# Editing an antibody Fv against a ubiquitin-like protease family protein

A helix-borne arginine marked the binding site, with a methionine and exposed phenylalanines nearby. The target was a ubiquitin-like protease family profile domain-containing protein from Acereae, possibly a single domain of it. All structures and binding effects were evaluated in silico, and none was measured.

Target sequence: MQLLIPCCVGEPDGHWILCKVNLLDRHIGIFDPTATKKNKKNPFERFRQVMPLRRLLPSIMNRCGFYLSRSEKPRGSMFTVGVSSNPKIPQQVDDCSCGVFIAKYAETAIVKKADWNWGQKEMADYRKELAFQIYINSVVFKSPMQQ

Starting Fv: VH: EVQLQESGPSLVKPSQTLSLTCSVTGDYVEYYDWSWIRKFPGNKLEYMGYIDVEGETSYHPSLKSRISITRDTSKNQYYLQLNSVTTEDTATYYCASRPDQVWGAGTTVTVSS VL: DIVLTQSPATLSVTPGDSVSLSCRASQSVGIDLHWYQQKSHESPRLLIKYANRLASGIPSRFSGSGSGTDFTLSINSVETEDFGMYFCQQHYDNHPTFGGGTKLEIK

The two are predicted to dock like this:
Amino acid sequence: MQLLIPCCVGEPDGHWILCKVNLLDRHIGIFDPTATKKNKKNPFERFRQVMPLRRLLPSIMNRCGFYLSRSEKPRGSMFTVGVSSNPKIPQQVDDCSCGVFIAKYAETAIVKKADWNWGQKEMADYRKELAFQIYINSVVFKSPMQQ
Amino acid sequence: EVQLQESGPSLVKPSQTLSLTCSVTGDYVEYYDWSWIRKFPGNKLEYMGYIDVEGETSYHPSLKSRISITRDTSKNQYYLQLNSVTTEDTATYYCASRPDQVWGAGTTVTVSS
Amino acid sequence: DIVLTQSPATLSVTPGDSVSLSCRASQSVGIDLHWYQQKSHESPRLLIKYANRLASGIPSRFSGSGSGTDFTLSINSVETEDFGMYFCQQHYDNHPTFGGGTKLEIK
């Protein structure tokens, strides 16, 4: 059981990361398309904006009936965090693809046998595929007739 | 991939301070929680404590008065300091990621006069 | 502290046998029970996480079961590389603890 939370972090220009929350493992995986860039002065600083989740998720789960619905004793301990900066997850080489990268991260993480063997080269085609999928799955609202 | 390597003295005299270093390669030390675990003669394991991604620590209550876990992000290392050791502290010391998925090779420390 | 009691302390088997190792917790730990293997002169290796989830790269002959206080690690058709120490660990609260271990040895 997991949550995939896209987060815009940093100031003022914002940067997209994906938080993969595993509710059973009580772990938050941070997927950052720029996690391995050497120019960061303090690479962890921008993740501080999502750190409150470590402490709040136990309370939220209890209030939402997560433990009751599973006949489990409530747990108050904080979630663990890890940044997925391992070279096995794809990293962007430009300054503008973070949103497309986290969309592909999320798509990849949903699949049971995920293939993480993709990268910047695939992003141009992936943008086109996303635009196409949005177009063919869109609903056009017409006042006298709905489709 | 993340790799962990412990280093430090193999022999420490009673009442001295045991200081161990864990060198982290393949990732940034500030990206994960890191723990120290020891195995006593007789194969009993003890979870000593951890340092989290925010630099906050948590220690086993029996060790709280004499243990310190710290890190140095510029060297990509984290450290164990155990004060006032006795022969009961003779063990193999491991560094490990939290939740304990990657372990170092371990370093054996003997506390003996 | 939550005490984990492993049994048996030693289990002598021949390759090809199927075995089960027990871990009992002094209070409920839900599914926060994990199994490690430690072979001679090696570091511990995670086998099973959260009671029944096989860790990455671990052969399917290993499996875990249980919840609450009673947990079992099963090895279907033991291979020669499987001999060594097996530990359970809980991290249900802020003070993780380990069981005393089960030594799996060749008969």
């Amino acid at each position: 059981m997991q949550l995939l939370i896209p987060c815009c972090v940093g100031e003022p220009d914002g940067h997209w990361i994906l938080c993969k929350v595993n509710l059973l493992d009580r772990h938050i995986g941070i997927f950052d398309p720029t996690a391995t860039k050497k120019n960061k002065k303090n690479p962890f600083e921008r993740f501080r904006q999502v750190m409150p989740l470590r402490r709040l998720l136990p309370s939220i789960m209890n209030r939402c009936g997560f433990y009751l619905s599973r006949s489990e004793k409530p747990r108050g301990s904080m979630f663990t965090v890890g940044v997925s900066s391992n070279p096995k997850i794809p990293q962007q080489v430009d300054d503008c693809s973070c949103g497309v990268f986290i969309a592909k991260y999320a798509e990849t993480a949903i699949v049971k046998k995920a293939d993480w063997n993709w990268g910047q080269k695939e992003m141009a085609d992936y943008r086109k595929e996303l635009a196409f999928q949005i177009y063919i799955n869109s609903v056009v609202f017409k006042s006298p007739m709905q489709q | 991939e993340v790799q962990l390597q412990e280093s430090g003295p193999s022999l420490v005299k009673p009442s001295q301070t045991l200081s161990l270093t864990c060198s982290v390669t393949g990732d940034y030390v500030e990206y994960y929680d890191w723990s120290w675990i020891r195995k006593f003669p007789g194969n009993k394991l003890e979870y000593m404590g951890y340092i989290d991604v925010e630099g906050e620590t948590s220690y086993h209550p029996s060790l709280k008065s004499r243990i310190s876990i710290t890190r140095d992000t510029s060297k990509n290392q984290y450290y164990l300091q155990l004060n006032s050791v006795t022969t009961e502290d003779t063990a193999t010391y491991y560094c490990a990621s939290r939740p304990d998925q990657v372990w170092g090779a371990g370093t054996t420390v003997t506390v003996s006069s | 502290d939550i005490v984990l009691t492993q049994s048996p302390a030693t289990l002598s088997v021949t390759p090809g046998d199927s075995v089960s190792l027990s871990c009992r917790a002094s209070q409920s730990v839900g599914i926060d029970l994990h199994w490690y293997q430690q072979k001679s002169h090696e570091s511990p290796r995670l086998l099973i996480k959260y009671a029944n989830r096989l860790a990455s790269g671990i052969p399917s002959r290993f499996s875990g079961s249980g919840s609450g206080t009673d947990f079992t690690l099963s090895i279907n058709s033991v291979e020669t590389e499987d001999f060594g120490m097996y530990f359970c660990q809980q991290h249900y609260d802020n003070h993780p603890t380990f069981g005393g271990g089960t030594k799996l040895e060749i008969k």

Numbering ran sequentially along each chain rather than by an antibody convention. The arginine, target Arg54, formed salt bridges with heavy-chain Asp52 and Glu54. Heavy-chain CDR-H1 lay along the target strand spanning Thr80 to Val83, while the light chain reached the target's loop residues Asp25 and Arg75. Each variant was built from, and compared with, the best design so far, called the template.

## 1. Heavy-chain Glu30→Asp and light-chain Ile31→Asn

According to the structural model, heavy-chain Glu30→Asp together with light-chain Ile31→Asn increased binding to the target. In CDR-H1, Glu30 had rested against target Phe44, whereas the shorter Asp only grazed Pro43 and Phe44. Light-chain position 31, in CDR-L1, had no stable contact with either side chain.

Drawing a carboxylate back from a hydrophobic surface may have helped, but the contacts offered no clear explanation, and neither edit was tested alone. Both were carried forward.

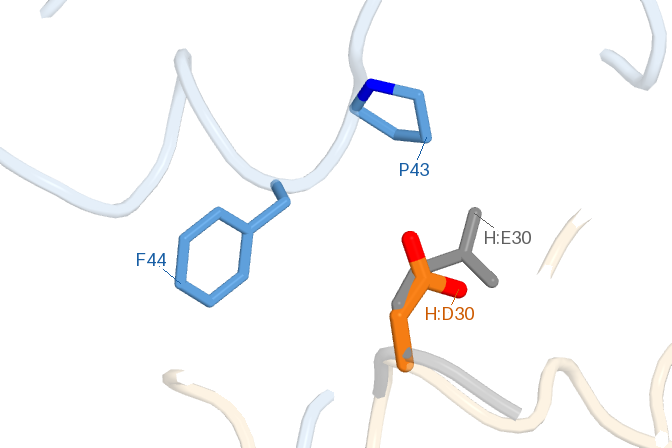
Heavy-chain Glu30→Asp beside target Pro43 and Phe44, with the old side chain gray, the new one orange and target residues blue. Here and below, any dashes link polar atoms that lie close in one sampled model; some don't hold up in repeat predictions, and the text doesn't count them.

## 2. Heavy-chain Asp30→Tyr and Glu54→Arg

With heavy-chain Asp30→Tyr and Glu54→Arg, predicted binding went down sharply. Glu54, in CDR-H2, had lain against target Phe44 and Met51 and formed salt bridges with target Arg54 and Arg55. The variant could not be placed reliably on the target, so its contacts were unknown.

An arginine facing two target arginines would plausibly be repelled, though the bulky Tyr30 could also have contributed. The template was kept.

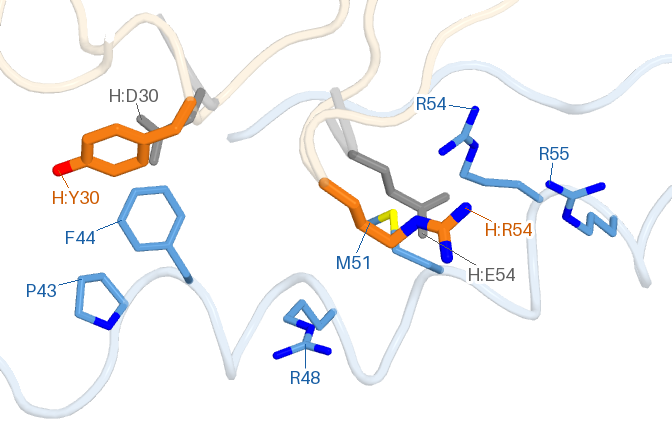
Heavy-chain Glu54→Arg and Asp30→Tyr, with target Phe44, Met51, Arg54 and Arg55 among the residues drawn.

## 3. Heavy-chain Tyr32→His

Between the template and the heavy-chain Tyr32→His variant, the better predicted binder was the variant. This CDR-H1 tyrosine had covered target Gly82 and Val83 and hydrogen-bonded to the Val83 backbone. Histidine retained only the packing against Gly82.

A smaller ring might have fitted more easily against the strand, but the contacts alone did not account for the gain. His32 joined the template.

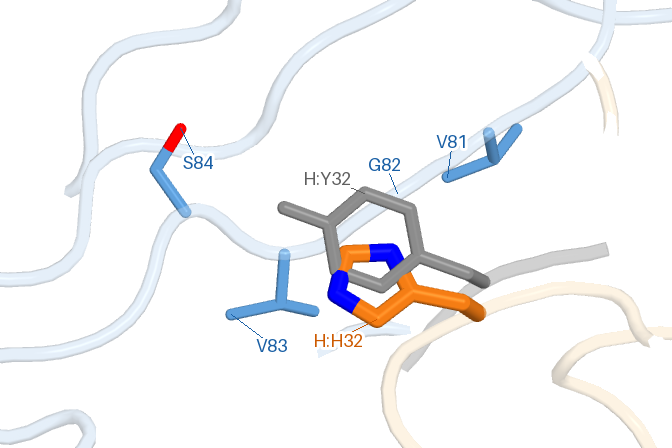
Heavy-chain Tyr32→His against target Val81, Gly82, Val83 and Ser84.

## 4. Heavy-chain Arg98→Lys

After heavy-chain Arg98→Lys, computed binding deteriorated relative to the template. Both side chains, in CDR-H3, merely brushed target Thr80, but neighboring heavy-chain Pro99 lost its packing against that threonine.

Since the charge was unchanged, arginine's broad guanidinium group may have helped to hold the loop in position. Arg98 stayed.

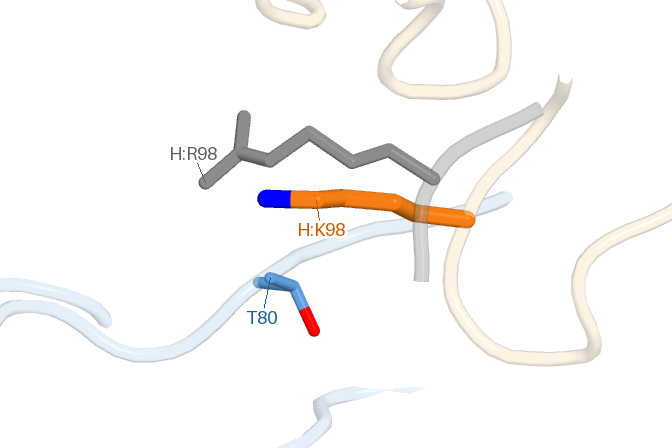
Heavy-chain Arg98→Lys near target Thr80.

## 5. Heavy-chain Asp33→Glu

As far as predicted binding went, heavy-chain Asp33→Glu was roughly neutral. Asp33, in CDR-H1, had formed a salt bridge with target Arg54. The longer glutamate instead lay against target Thr80 and hydrogen-bonded to the Val81 backbone, while heavy-chain Tyr31 picked up target Pro43.

The new contacts apparently offset the lost ion pair. The edit was not adopted.

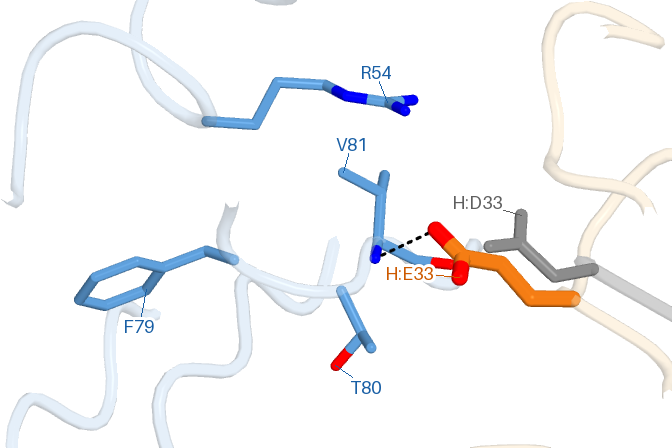
Heavy-chain Asp33→Glu among target Arg54, Phe79, Thr80 and Val81.

## 6. Heavy-chain Asp33→Arg

In the heavy-chain Asp33→Arg variant, the modelled interaction was greatly weakened. The salt bridge to target Arg54 gave way to a glancing contact with Thr80. Heavy-chain Asp52 also lost target Arg54, heavy-chain Glu54 left target Met51, and heavy-chain Tyr28 left target Lys38, although heavy-chain Tyr31 again gained target Pro43.

Glutamate had given up the same bridge without penalty, so the likelier cause was a long, positive side chain disturbing the acidic cluster around target Arg54. Asp33 was retained.

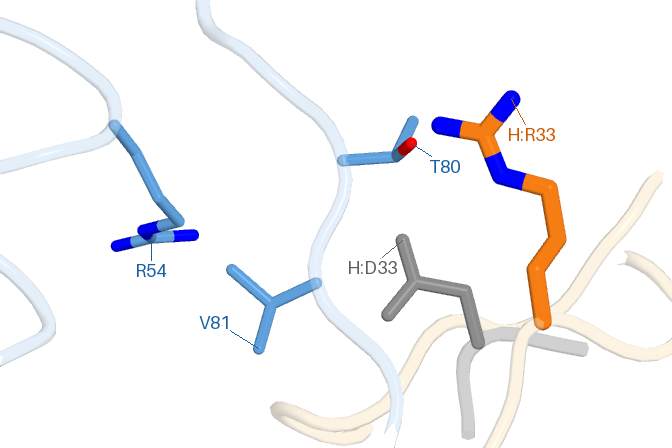
Heavy-chain Asp33→Arg with target Arg54, Thr80 and Val81.

## 7. Heavy-chain Tyr28→Leu

The structural model indicated that heavy-chain Tyr28→Leu decreased binding. The CDR-H1 tyrosine had leaned on Lys38 in a target loop, whereas leucine found no lasting contact.

A shorter, branched side chain probably lacked the reach and flat face that let a ring meet this loop. The template kept Tyr28.

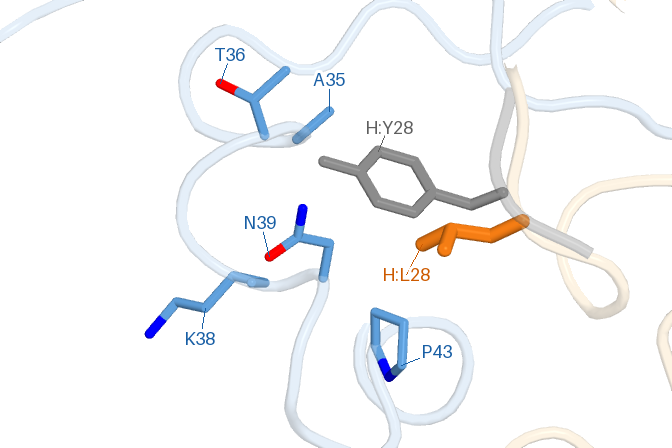
Heavy-chain Tyr28→Leu near target Ala35, Thr36, Lys38, Asn39 and Pro43.

## 8. Heavy-chain Tyr31→Arg

With heavy-chain Tyr31→Arg, predicted binding fell steeply. In CDR-H1, Tyr31 had nestled against target Ala35 and Val83, hydrogen-bonding to the Ala35 backbone and pairing backbone to backbone with Val83. Arginine kept all of this and added packing on target Pro43 and a hydrogen bond to Ser85. Heavy-chain Tyr28 lost target Lys38.

These contacts did not explain so large a drop. One possibility was the cost of placing a charge in a largely hydrophobic patch better suited to an aromatic ring. The edit was dropped.

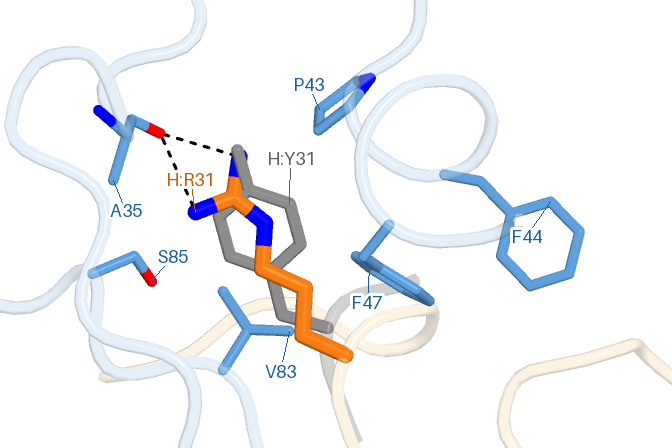
Heavy-chain Tyr31→Arg among target Ala35, Pro43, Phe44, Phe47, Val83 and Ser85.

## 9. Light-chain Tyr92→Gly

Of the template and the light-chain Tyr92→Gly variant, neither was clearly the better predicted binder. The CDR-L3 tyrosine had rested on target Arg75, and glycine made no persistent contact. Heavy-chain Tyr28 also lost target Lys38.

The ring at position 92 therefore seemed to contribute little, and the particular contact with Lys38 also looked dispensable. The template was unchanged.

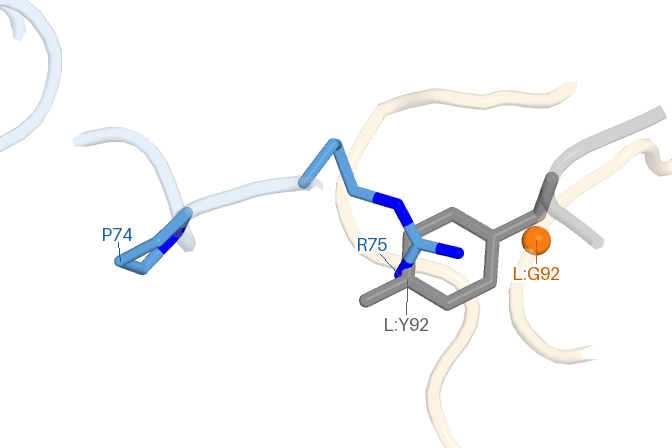
Light-chain Tyr92→Gly beside target Pro74 and Arg75.

## 10. Heavy-chain Pro99→Arg

After heavy-chain Pro99→Arg, computed binding improved over the template. The CDR-H3 proline had sat against target His27 and Thr80. Arginine preserved that packing and added hydrogen bonds to His27 and the backbone of target Asp25. Light-chain Tyr92 gained a backbone hydrogen bond to target Arg75, while light-chain Lys49 lost a salt bridge to target Asp25 and light-chain Arg53 left target Leu24.

Arginine offered both an aliphatic stem for packing and hydrogen-bond donors that proline lacks, which plausibly outweighed the losses. Arg99 entered the template.

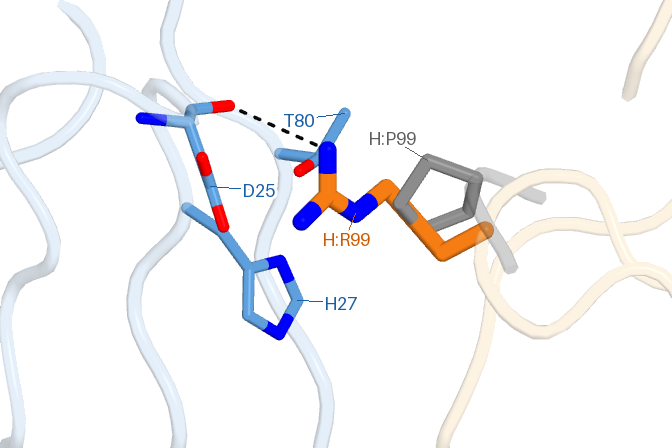
Heavy-chain Pro99→Arg with target Asp25, His27 and Thr80.

## 11. Heavy-chain Arg99→Pro and light-chain His91→Ile

For predicted binding, combining heavy-chain Arg99→Pro with light-chain His91→Ile was detrimental. The restored proline made no hydrogen bonds to target Asp25 or His27 and only skimmed His27 and Thr80. Light-chain position 91, in CDR-L3, grazed target Arg75 with either residue. The light-chain contacts exchanged in the previous variant reverted, and heavy-chain Arg98 no longer lay close to the like charge of target Arg54.

The result was consistent with the value of Arg99, though the effect of Ile91 could not be separated. Neither edit was kept.

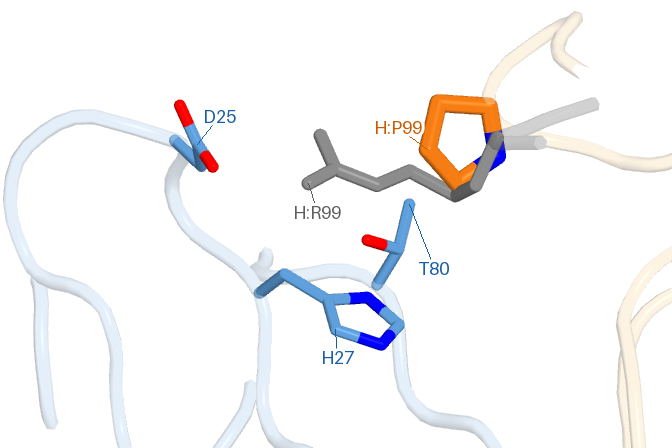
Heavy-chain Arg99→Pro with target Asp25, His27 and Thr80.

## 12. Heavy-chain Tyr28→Phe

In the heavy-chain Tyr28→Phe variant, the modelled interaction was essentially preserved. In this template Tyr28 lay against target Thr36, and phenylalanine did the same.

Set beside the leucine result, this suggested that the aromatic ring mattered and the hydroxyl did not. Tyr28 remained.

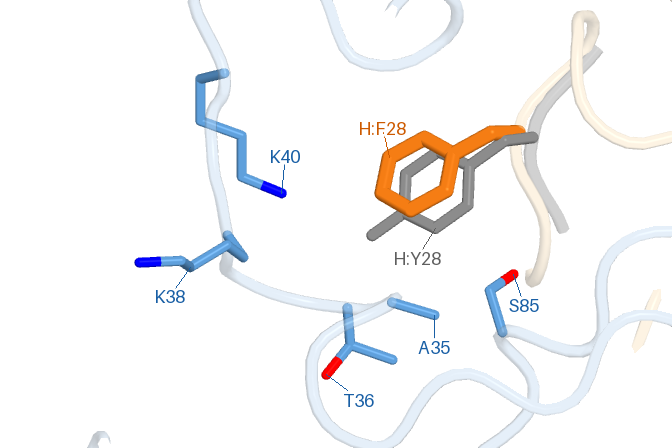
Heavy-chain Tyr28→Phe near target Ala35, Thr36, Lys38, Lys40 and Ser85.

## 13. Heavy-chain Asp52→Ser

According to the model, heavy-chain Asp52→Ser reduced binding. The CDR-H2 aspartate had paired with target Arg54, whereas serine held no steady contact. Heavy-chain Tyr31 traded target Phe47 for Pro43, heavy-chain Val53 lost target Val81, and heavy-chain Glu54 lost target Met51.

The salt bridge may thus have also seated the surrounding hydrophobic contacts, a job that a short, neutral side chain could not do. Asp52 was retained.

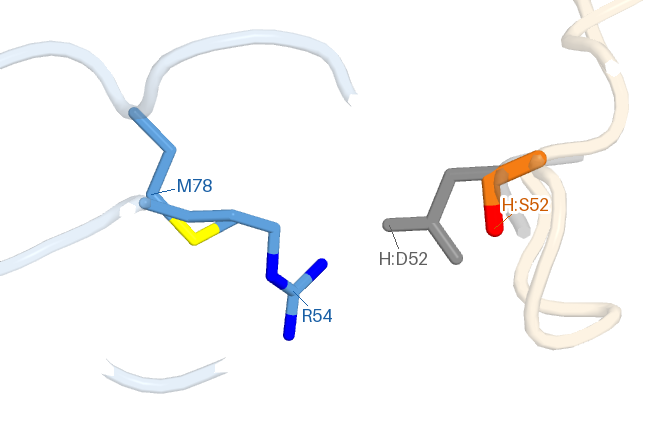
Heavy-chain Asp52→Ser with target Arg54 and Met78.

## 14. Heavy-chain Tyr28→Val and Asp52→Lys

With heavy-chain Tyr28→Val and Asp52→Lys, predicted binding dropped markedly. Valine left target Thr36 and only brushed Ser85, lysine made no stable contact in place of the bridge to target Arg54, and the Fv shifted on the target. Heavy-chain Tyr31 lost target Ala35 and Phe47 while gaining Pro43, and heavy-chain Arg99 gained a salt bridge to target Asp25.

Losing the ring and reversing the charge could each have hurt, given the earlier single edits, but their shares were unresolved. The template stood.

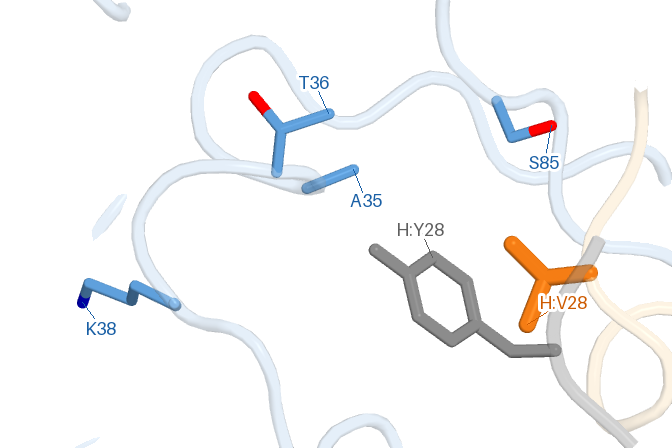
Heavy-chain Tyr28→Val near target Ala35, Thr36, Lys38 and Ser85.

## 15. Light-chain Tyr92→Phe

Neither the light-chain Tyr92→Phe variant nor the template had a clear edge in predicted binding. Phenylalanine kept both the packing against target Arg75 and the backbone hydrogen bond to it.

Neither contact required the hydroxyl, and the earlier glycine variant had already suggested a tolerant position. The edit was not carried forward.

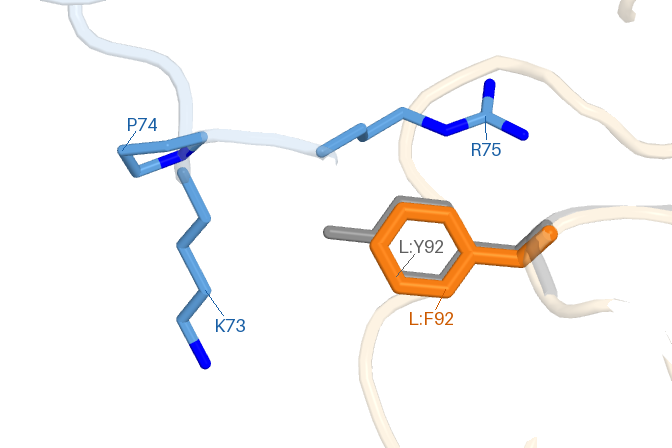
Light-chain Tyr92→Phe beside target Lys73, Pro74 and Arg75.

## The best design and what the predictions favored

The best design came from variant 10 and carried heavy-chain Glu30→Asp, Tyr32→His and Pro99→Arg, plus light-chain Ile31→Asn. It was predicted to bind far better than the starting Fv, with a confidently modelled interface.

Final Fv: VH: EVQLQESGPSLVKPSQTLSLTCSVTGDYVDYHDWSWIRKFPGNKLEYMGYIDVEGETSYHPSLKSRISITRDTSKNQYYLQLNSVTTEDTATYYCASRRDQVWGAGTTVTVSS VL: DIVLTQSPATLSVTPGDSVSLSCRASQSVGNDLHWYQQKSHESPRLLIKYANRLASGIPSRFSGSGSGTDFTLSINSVETEDFGMYFCQQHYDNHPTFGGGTKLEIK

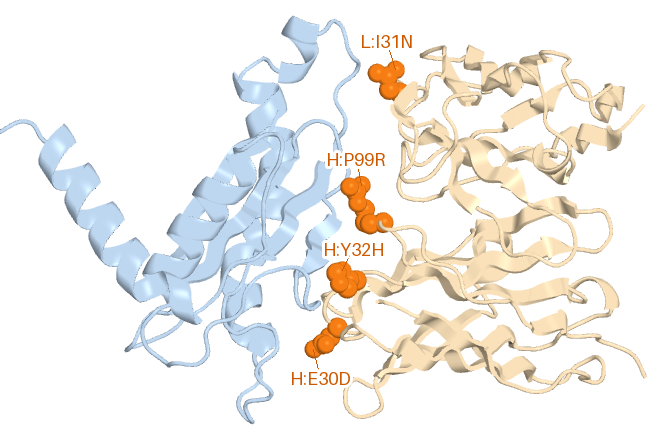
The whole final complex, with the target pale blue, the binder pale orange and the side chains that differ from the start as orange spheres.

Around target Arg54 and Arg55, the predictions favored acidic partners: heavy-chain Asp52 and Glu54, with Val53 between them against target Phe44, Met51 and Val81. Either acid served at heavy-chain position 33, although its salt bridge did not appear in the final model.

In CDR-H1, they favored an aromatic ring at heavy-chain position 28, tyrosine at 31 against target Ala35, Phe47 and Val83, and histidine at 32 over target Gly82. In the final model, His32 also hydrogen-bonded to the target's Val83 backbone. In CDR-H3, arginine was preferred to lysine at heavy-chain position 98 and to proline at 99, where it reached target Asp25 and His27.

Light-chain Asp32 paired with target Arg75, and light-chain Tyr50 and Arg53 engaged target Asp25, though these positions went untested. Light-chain position 92 tolerated both phenylalanine and glycine.

The predictions argued against arginine at heavy-chain positions 31 and 33, and against removing the ring at 28 or the acid at 52. Positive charges at heavy-chain positions 52 and 54 also looked best avoided, although that evidence came only from paired edits.